# Shaping a nanobody against a Cryptosporidium PH domain-containing protein

The starting design is a 121-residue nanobody that sits against a largely helical face of a PH domain-containing protein from Cryptosporidium. Every structure and binding outcome here is a computational prediction; none comes from an assay.

Target: MEVQEWIRNMEAGVLAAIEMARINVLEGGGVDKELGAIEEYEKLYNKIEMLCTDQKEFHEYILGKFQGPGDSSEGFQEKIRLEKITQKLENTKEYLKECIKSEMQNVNYIETLIIMWKHS

Starting nanobody: QVQLVESGGGLVQAGGSLRLSCAASGFTFKNYMMRWYRQAPGKEREWVAAITGRFGLTYYADSVKGRFTISRDNAKNTVYLQMNSLKPEDTAVYYCNVRSSSGYGPDYDYWGQGTQVTVSA

In silico complex, binder last:
């Protein structure tokens, strides 16, 4: 329950950040529209990195709760779910880094992240 | 709160050089794109250069490419504009800018007070 609630909140938080970035890229204009998209990717990258830190801290907290004798099936499944979220966050970070470095400015790159986080 | 303080402006002859600085505080400097704008008398403010926060990618207006270099020192929370081969048309007040918000809401622009650059023929 605690891990499931954490994961649900993390996924919702990530999707909200990605959707806001998409809106900001679509509503950008003027002479710095292309810079606006790169700036939104960098803002999203920084948010994802903060969430990576929060995820690591929560995972360590959960590991501390399962230091008792034997590996329970529930504890093992919770560890796997947390590792999957950690990897998804890291993949998102690396994707955004490549978008920034490659100067990818099309909103379609943000939409790829929406698909990733809506599918499990 | 966010503060940006420009310095390094002055009077210089055409062909000369100046280096502008912008000291920043009140936000996590390394996470934010920094921009230089300029405004000549009777003209609209125009974008000059930008540098991304974490990866340091640089961008320039066509009118300054090859002459101006933007850089940053994240340890000093400072962004620089090295201006070489200055022309009278570069005469303007130069402003440092950051766009930031406290969340996912609308971004707000923060500006410094500006520093005057005057290029004499």
């Amino acid at each position: 329950m605690e891990v499931q609630e954490w994961i649900r909140n993390m996924e919702a938080g990530v999707l909200a950040a990605i959707e806001m970035a998409r809106i900001n890229v679509l509503e950008g204009g003027g002479v710095d529209k292309e810079l606006g998209a790169i700036e939104e990717y960098e803002k999203l990258y920084n948010k994802i990195e903060m969430l990576c830190t929060d995820q690591k801290e929560f995972h360590e907290y959960i590991l501390g709760k399962f230091q008792g004798p034997g590996d329970s099936s529930e504890g093992f499944q919770e560890k796997i779910r947390l590792e999957k979220i950690t990897q998804k966050l890291e993949n998102t970070k690396e994707y955004l880094k490549e978008c920034i470095k490659s100067e990818m400015q099309n909103v379609n790159y943000i939409e790829t992240l929406i698909i990733m986080w809506k599918h499990s | 709160q966010v503060q940006l303080v420009e310095s390094g402006g002055g009077l210089v002859q055409a062909g000369g050089s100046l280096r502008l600085s912008c000291a920043a505080s009140g936000f996590t400097f390394k996470n934010y794109m920094m921009r230089w704008y300029r405004q000549a008398p009777g003209k609209e403010r125009e974008w000059v250069a930008a540098i991304t926060g974490r990866f340091g990618l640089t961008y320039y207006a066509d009118s300054v490419k090859g002459r101006f270099t933007i850089s940053r020192d994240n340890a000093k929370n400072t962004v620089y504009l090295q201006m070489n081969s200055l022309k009278p048309e570069d005469t303007a007040v130069y402003y440092c800018n950051v766009r930031s918000s406290s969340g996912y809401g609308p971004d707000y622009d923060y500006w410094g007070q500006g520093t005057q650059v005057t290029v004499s023929a």

Numbering is sequential along each chain. In the binder's CDR1 loop, Met33 rests on target Leu35 and Glu39. CDR2 hydrogen-bonds through its backbone to target Glu42 and sets Phe55, Leu57 and Tyr59 against the surface around target Ile38, Tyr45 and Ile100. CDR3 forms salt bridges with target Asp32 and Lys43.

Each candidate modifies the working design, the best so far, and replaces it only by improving on it.

## 1. Phe55Gly and Tyr104Phe

Phe55 lies against target Tyr45, Lys97 and Ile100; Tyr104 in CDR3 has no steady partner. The pair is predicted to be harmful and is discarded. No reliable placement emerges, possibly because glycine leaves the ring's space empty.

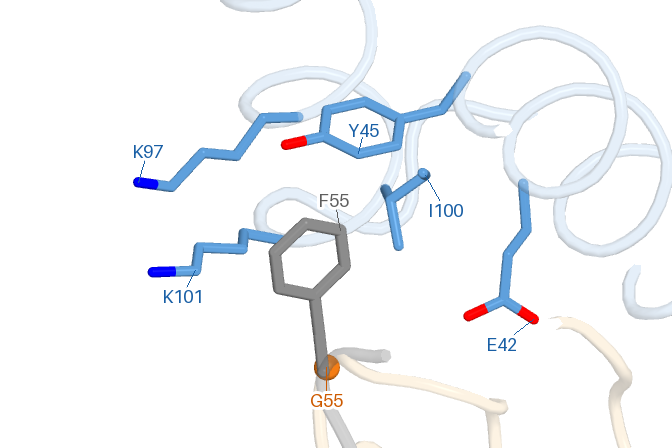
Phe55Gly overlaid on the earlier pose near target Tyr45 and Ile100, with the old side chain gray, the new residue orange and the target blue. Each close-up shows one of several predicted models, with close polar atoms joined by dashes; the description keeps to bonds found in a majority of the models.

## 2. Tyr32Asn and Arg54Lys

Tyr32 in CDR1 grazes target Glu42, while Arg54 in CDR2 engages target Glu42, Tyr45, Asn46 and Glu49. This candidate is expected to be a stronger binder and becomes the working design.

Lysine keeps the salt bridge to target Glu49. Contacts with target Asn46 disappear, but binder Thr52 and the Phe55 backbone gain hydrogen bonds to target Glu42. A better fit around that carboxylate may explain the gain, though neither substitution can be credited alone.

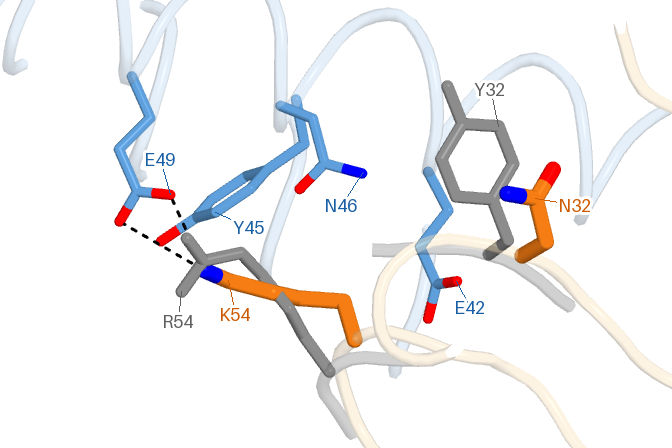
Arg54Lys and Tyr32Asn with target Glu42, Tyr45, Asn46 and Glu49.

## 3. Tyr59Ile and Arg99Asn

Tyr59 contacts target Leu35, Ile38 and Glu103; Arg99 in CDR3 now only brushes target Glu39 and Lys43. The predicted effect is strongly negative. The binding position becomes uncertain, perhaps because isoleucine cannot span the surface that tyrosine covers.

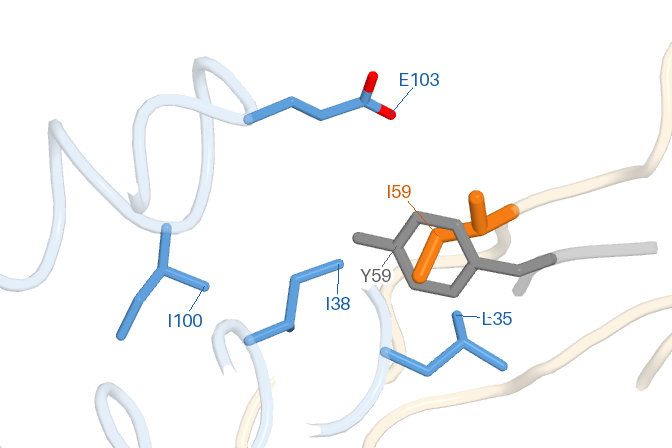
Tyr59Ile with target Leu35, Ile38 and Glu103.

## 4. Gly53Ala

Gly53 in CDR2 hydrogen-bonds through its backbone to target Glu42. Adding a methyl group is predicted to be helpful, and Ala53 is carried forward.

The bond persists while the nanobody shifts. Binder Arg99 pairs with target Asp32, and binder Ser101 reaches target Glu39 and Glu40, although binder Arg35 and Asp107 lose salt bridges. Alanine is less flexible than glycine and may steady the loop in a useful shape.

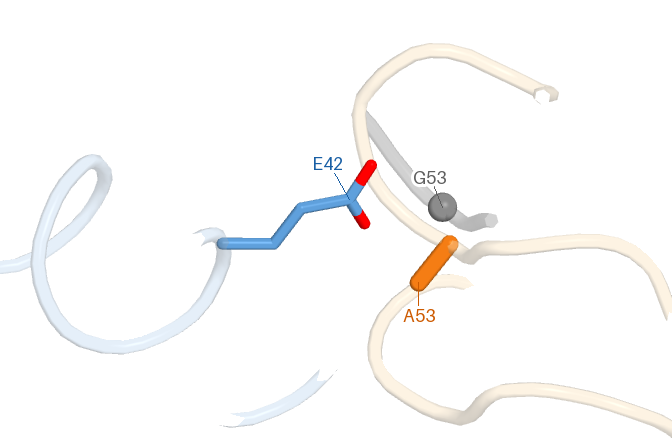
Gly53Ala beside target Glu42.

## 5. Lys54Ser and Leu57Trp

Lys54 touches target Glu42, Tyr45 and Asn46 and pairs with Glu49; Leu57 rests on target Ile100. The candidate is expected to be a weaker binder and is dropped.

Tryptophan adds target Lys97 and Lys101, while serine gives up Tyr45 and Glu49. The nanobody shifts, and its Thr52 and Phe55 lose close packing with target Glu42. These losses may outweigh the larger ring's reach.

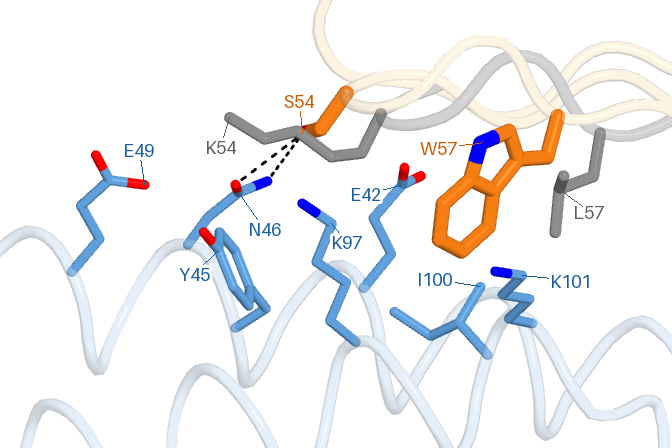
Lys54Ser and Leu57Trp with target Glu42, Glu49 and Ile100.

## 6. Lys54Thr, Leu57Tyr and Ser102Gly

Lys54 and Leu57 begin with those same contacts, and Ser102 in CDR3 hydrogen-bonds to target Asn24 and Glu40. The predicted effect is positive, so all three substitutions enter the working design.

Threonine nestles against target Glu42 and Asn46, keeping both hydrogen bonds, and tyrosine covers target Ile100 and Lys101. Glycine gives up the serine's bonds, but binder Met33 gains contacts with target Ile38 and Glu39, and binder Arg35 pairs again with target Asp32. Improved packing plausibly compensates for the lost salt bridge to target Glu49, though the individual contributions are unresolved.

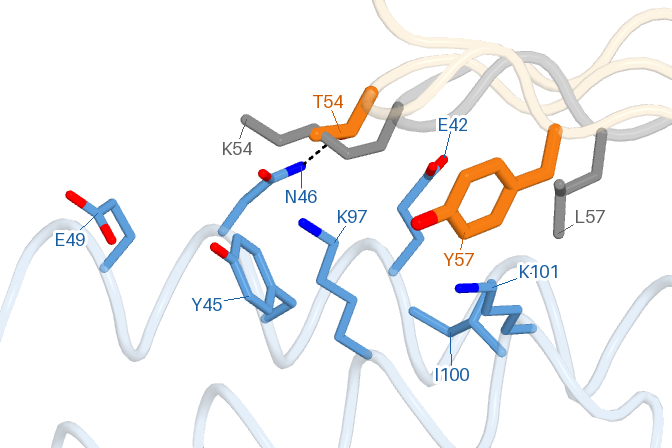
Lys54Thr and Leu57Tyr with target Glu42, Asn46, Ile100 and Lys101.

## 7. Thr54Leu and Phe55Asn

Thr54 bonds to target Glu42 and Asn46, and Phe55 sits among target Glu42, Tyr45, Lys97 and Ile100. A much weaker binder is expected. No dependable arrangement is found; exchanging the polar and nonpolar character of these neighbors probably mismatches their partners.

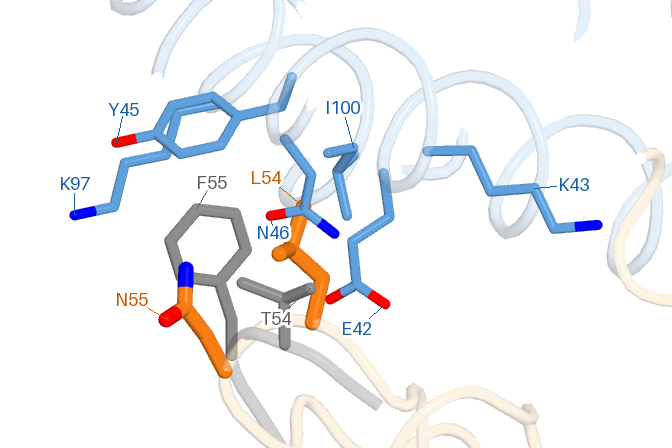
Thr54Leu and Phe55Asn overlaid on the earlier pose near target Tyr45 and Asn46.

## 8. Ala53Arg, Ser101Arg and Gly103His

Ala53 bonds to target Glu42. In CDR3, Ser101 hydrogen-bonds to target Glu40 and Lys43, and Gly103 skims target Asn24. The combination is predicted to be very harmful.

Histidine reaches target Met20 and Arg53 keeps the backbone bond, but Arg101 makes only glancing contacts. Arginine may be too long for the serine's close-fitting site.

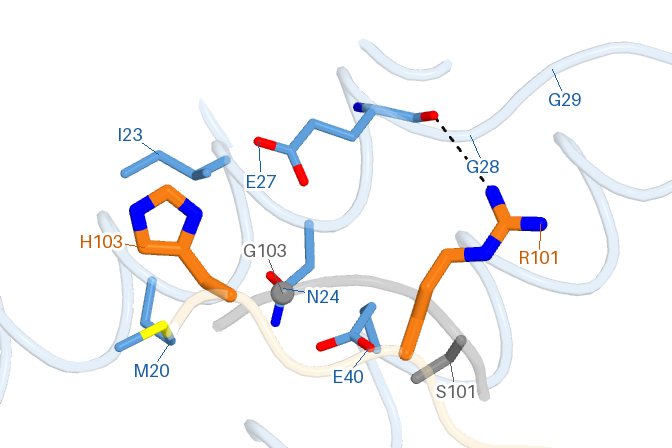
Ser101Arg and Gly103His with target Met20, Asn24 and Glu40.

## 9. Asn31Tyr and Phe55Glu

Asn31 in CDR1 lightly touches target Glu39, while Phe55 bridges target Glu42, Tyr45, Lys97 and Ile100. The predicted effect is large and negative.

Tyrosine finds no steady partner, and glutamate retains only target Lys97. A carboxylate is probably a poor replacement for a ring amid nonpolar surfaces and beside another acid.

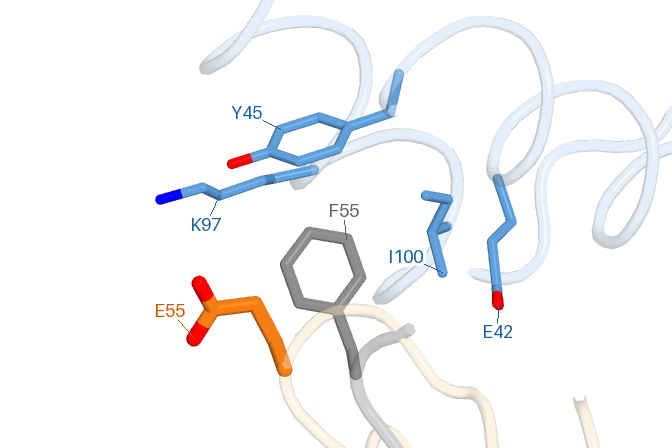
Phe55Glu with target Glu42, Tyr45, Lys97 and Ile100.

## 10. Arg35Met and Arg99Asn

Both arginines, in CDR1 and CDR3, form salt bridges with target Asp32. Replacing them is expected to give a far weaker binder. The complex is poorly defined, plausibly because that aspartate loses both positive partners.

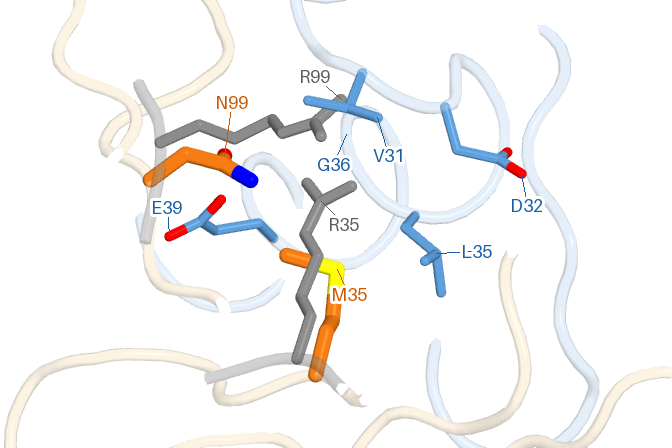
Arg35Met and Arg99Asn with target Asp32 and Leu35.

## 11. Ala50Pro and Gly56Leu

In CDR2, Ala50 meets target Leu35 and Gly56 grazes target Glu42. These substitutions are predicted to be severely harmful. The nanobody cannot be placed reliably; adding proline or removing glycine could each distort its backbone.

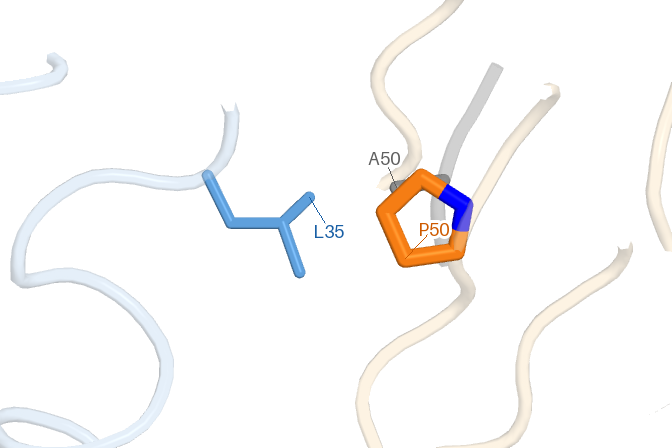
Ala50Pro beside target Leu35.

## 12. Thr54Lys, Phe55Leu and Gly56Asp

All three residues border target Glu42, with Thr54 also holding target Asn46 and Phe55 reaching target Tyr45, Lys97 and Ile100. The predicted effect is sharply negative.

Lysine loses target Asn46, leucine loses target Lys97, and aspartate finds no lasting contact. Binder Thr52 also releases its hydrogen bond to target Glu42. Since lysine is tolerated in earlier working designs, the missing ring or added acid seems the likelier cause.

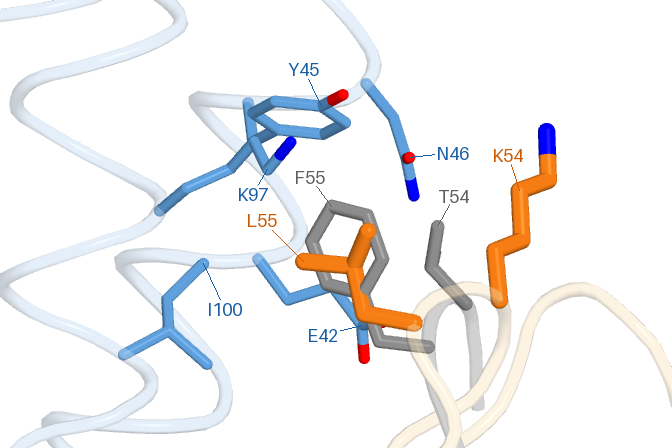
Phe55Leu and Thr54Lys with target Glu42, Asn46 and Lys97.

## 13. Thr54Ser and Tyr59Trp

Thr54 contacts target Glu42 and Asn46. Tyr59 lies on target Ile38 and Glu103 and hydrogen-bonds to the backbone of target Ile100. This candidate is expected to be a much weaker binder. Its placement is unresolved; tryptophan is bulkier and lacks tyrosine's hydroxyl, though losing threonine's methyl could also matter.

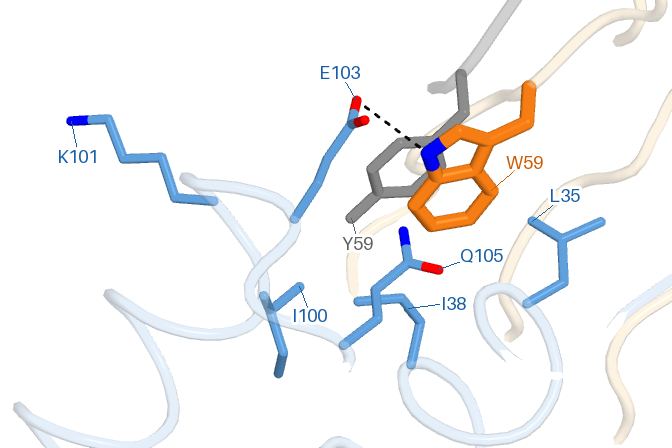
Tyr59Trp with target Ile38, Ile100 and Glu103.

## 14. Met33Thr

Met33 stretches across target Leu35, Ile38 and Glu39. This single substitution is predicted to be very harmful.

Threonine hydrogen-bonds to target Glu39 but reaches neither hydrophobic residue, and binder Trp47 and Ser101 lose some packing. Methionine's long nonpolar chain appears to supply a fit that a short polar one cannot.

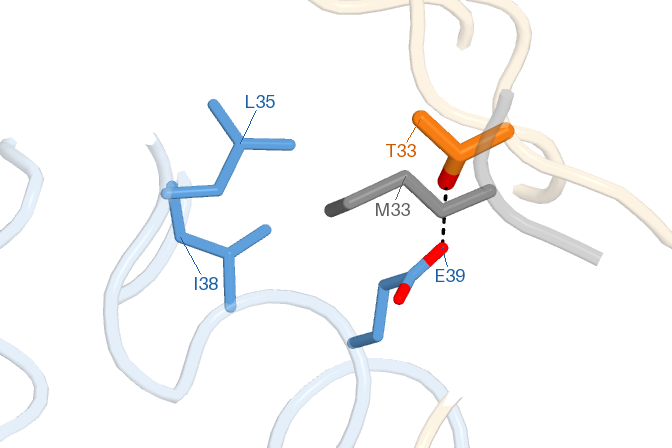
Met33Thr with target Leu35, Ile38 and Glu39.

## 15. Tyr57Asp and Tyr59Ala

Together, these tyrosines cover target Ile38, Ile100, Lys101 and Glu103. A far weaker binder is expected. No convincing complex results, probably because so much aromatic surface is removed.

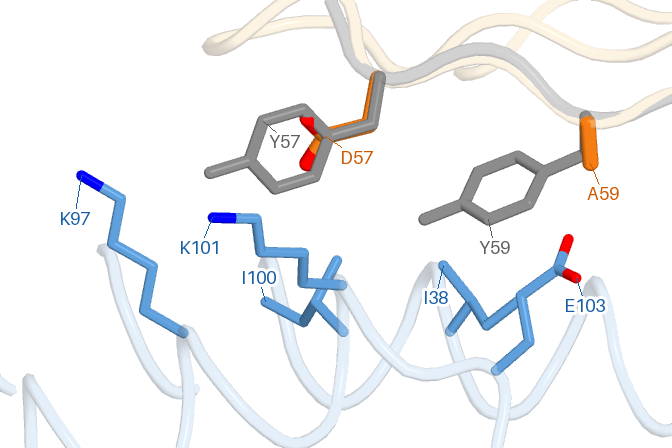
Tyr59Ala and Tyr57Asp overlaid on the earlier pose near target Ile38 and Ile100.

## 16. Ala53Pro and Tyr57Trp

Ala53 makes its backbone bond to target Glu42, and Tyr57 leans on target Ile100 and Lys101. The predicted effect is strongly negative.

Tryptophan keeps both partners, whereas proline loses the bond. Proline has no backbone amide hydrogen to donate, making it a likely cause, although Trp57 also appears in candidate 5 and may contribute.

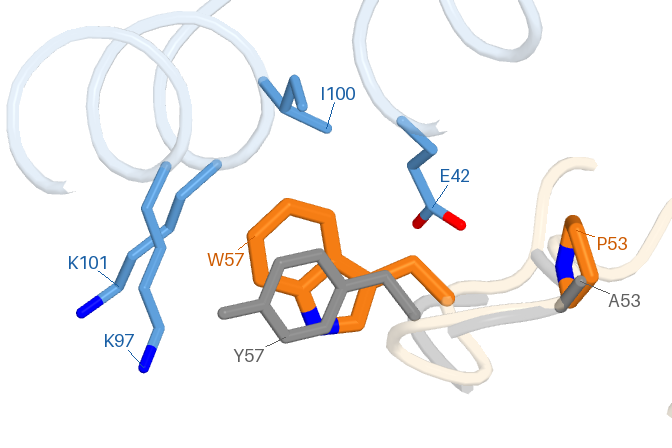
Tyr57Trp and Ala53Pro with target Glu42, Ile100 and Lys101.

## 17. Asn32Tyr, Thr54Ala and Tyr57Leu

Asn32 brushes target Glu39, Thr54 holds target Glu42 and Asn46, and Tyr57 covers target Ile100 and Lys101. The trio is predicted to be highly harmful, leaving no trustworthy placement. Two substitutions restore starting residues and may undo earlier gains, while alanine removes a hydrogen-bonding hydroxyl.

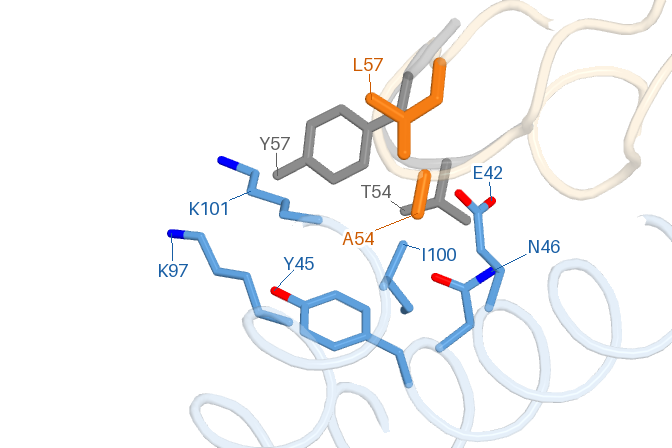
Thr54Ala and Tyr57Leu with target Asn46, Ile100 and Lys101.

## 18. Thr54Tyr, Phe55Asn and Ser101Thr

Thr54 and Phe55 grip target Glu42 and its neighbors, while Ser101 meets target Gly36, Glu39, Glu40 and Lys43. The candidate is expected to be a much weaker binder. Without a reliable structure, contacts cannot explain why, but every candidate lacking Phe55 fares worse, which suggests that the ring matters.

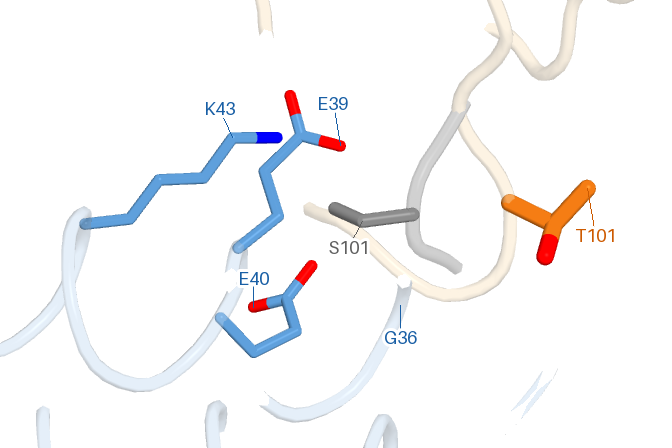
Ser101Thr overlaid on the earlier pose near target Gly36, Glu39, Glu40 and Lys43.

## What the target wants from a binder

Candidate 6 is the best overall, carrying Tyr32Asn, Gly53Ala, Arg54Thr, Leu57Tyr and Ser102Gly. It is expected to be a far stronger binder than the start, with moderate confidence in its modelled interface.

Final nanobody: QVQLVESGGGLVQAGGSLRLSCAASGFTFKNNMMRWYRQAPGKEREWVAAITATFGYTYYADSVKGRFTISRDNAKNTVYLQMNSLKPEDTAVYYCNVRSSGGYGPDYDYWGQGTQVTVSA

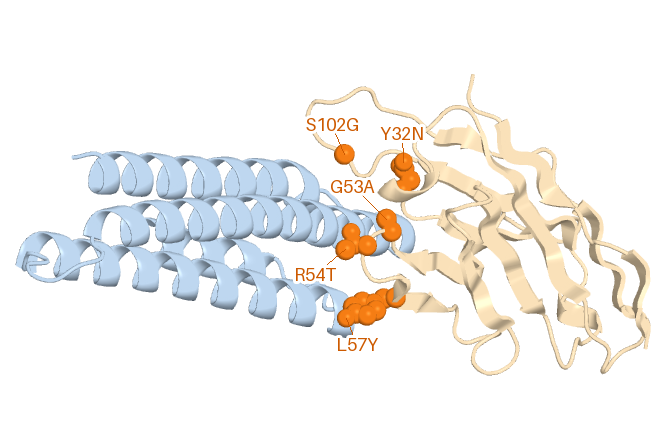
The final complex, with the target pale blue, the binder pale orange and side chains that differ from the start as orange spheres.

The predictions favor a CDR2 that surrounds target Glu42 with hydrogen bonds from Thr52 and the backbone of positions 53 to 55. Alanine suits position 53, and threonine at 54 fits target Asn46. Aromatic Phe55, Tyr57 and Tyr59 cover the surface around target Ile100.

Elsewhere, they favor a long nonpolar side chain at binder position 33 over target Leu35 and Ile38, positive charges at binder positions 35 and 99 facing target Asp32, and a small hydrogen-bonding residue at binder position 101.

They argue against a short polar residue at binder position 33. Less directly, since these changes come in combinations, they also disfavor replacing the rings at 55 or 59, neutralizing both arginines, enlarging Ser101, and putting proline or acidic residues into CDR2.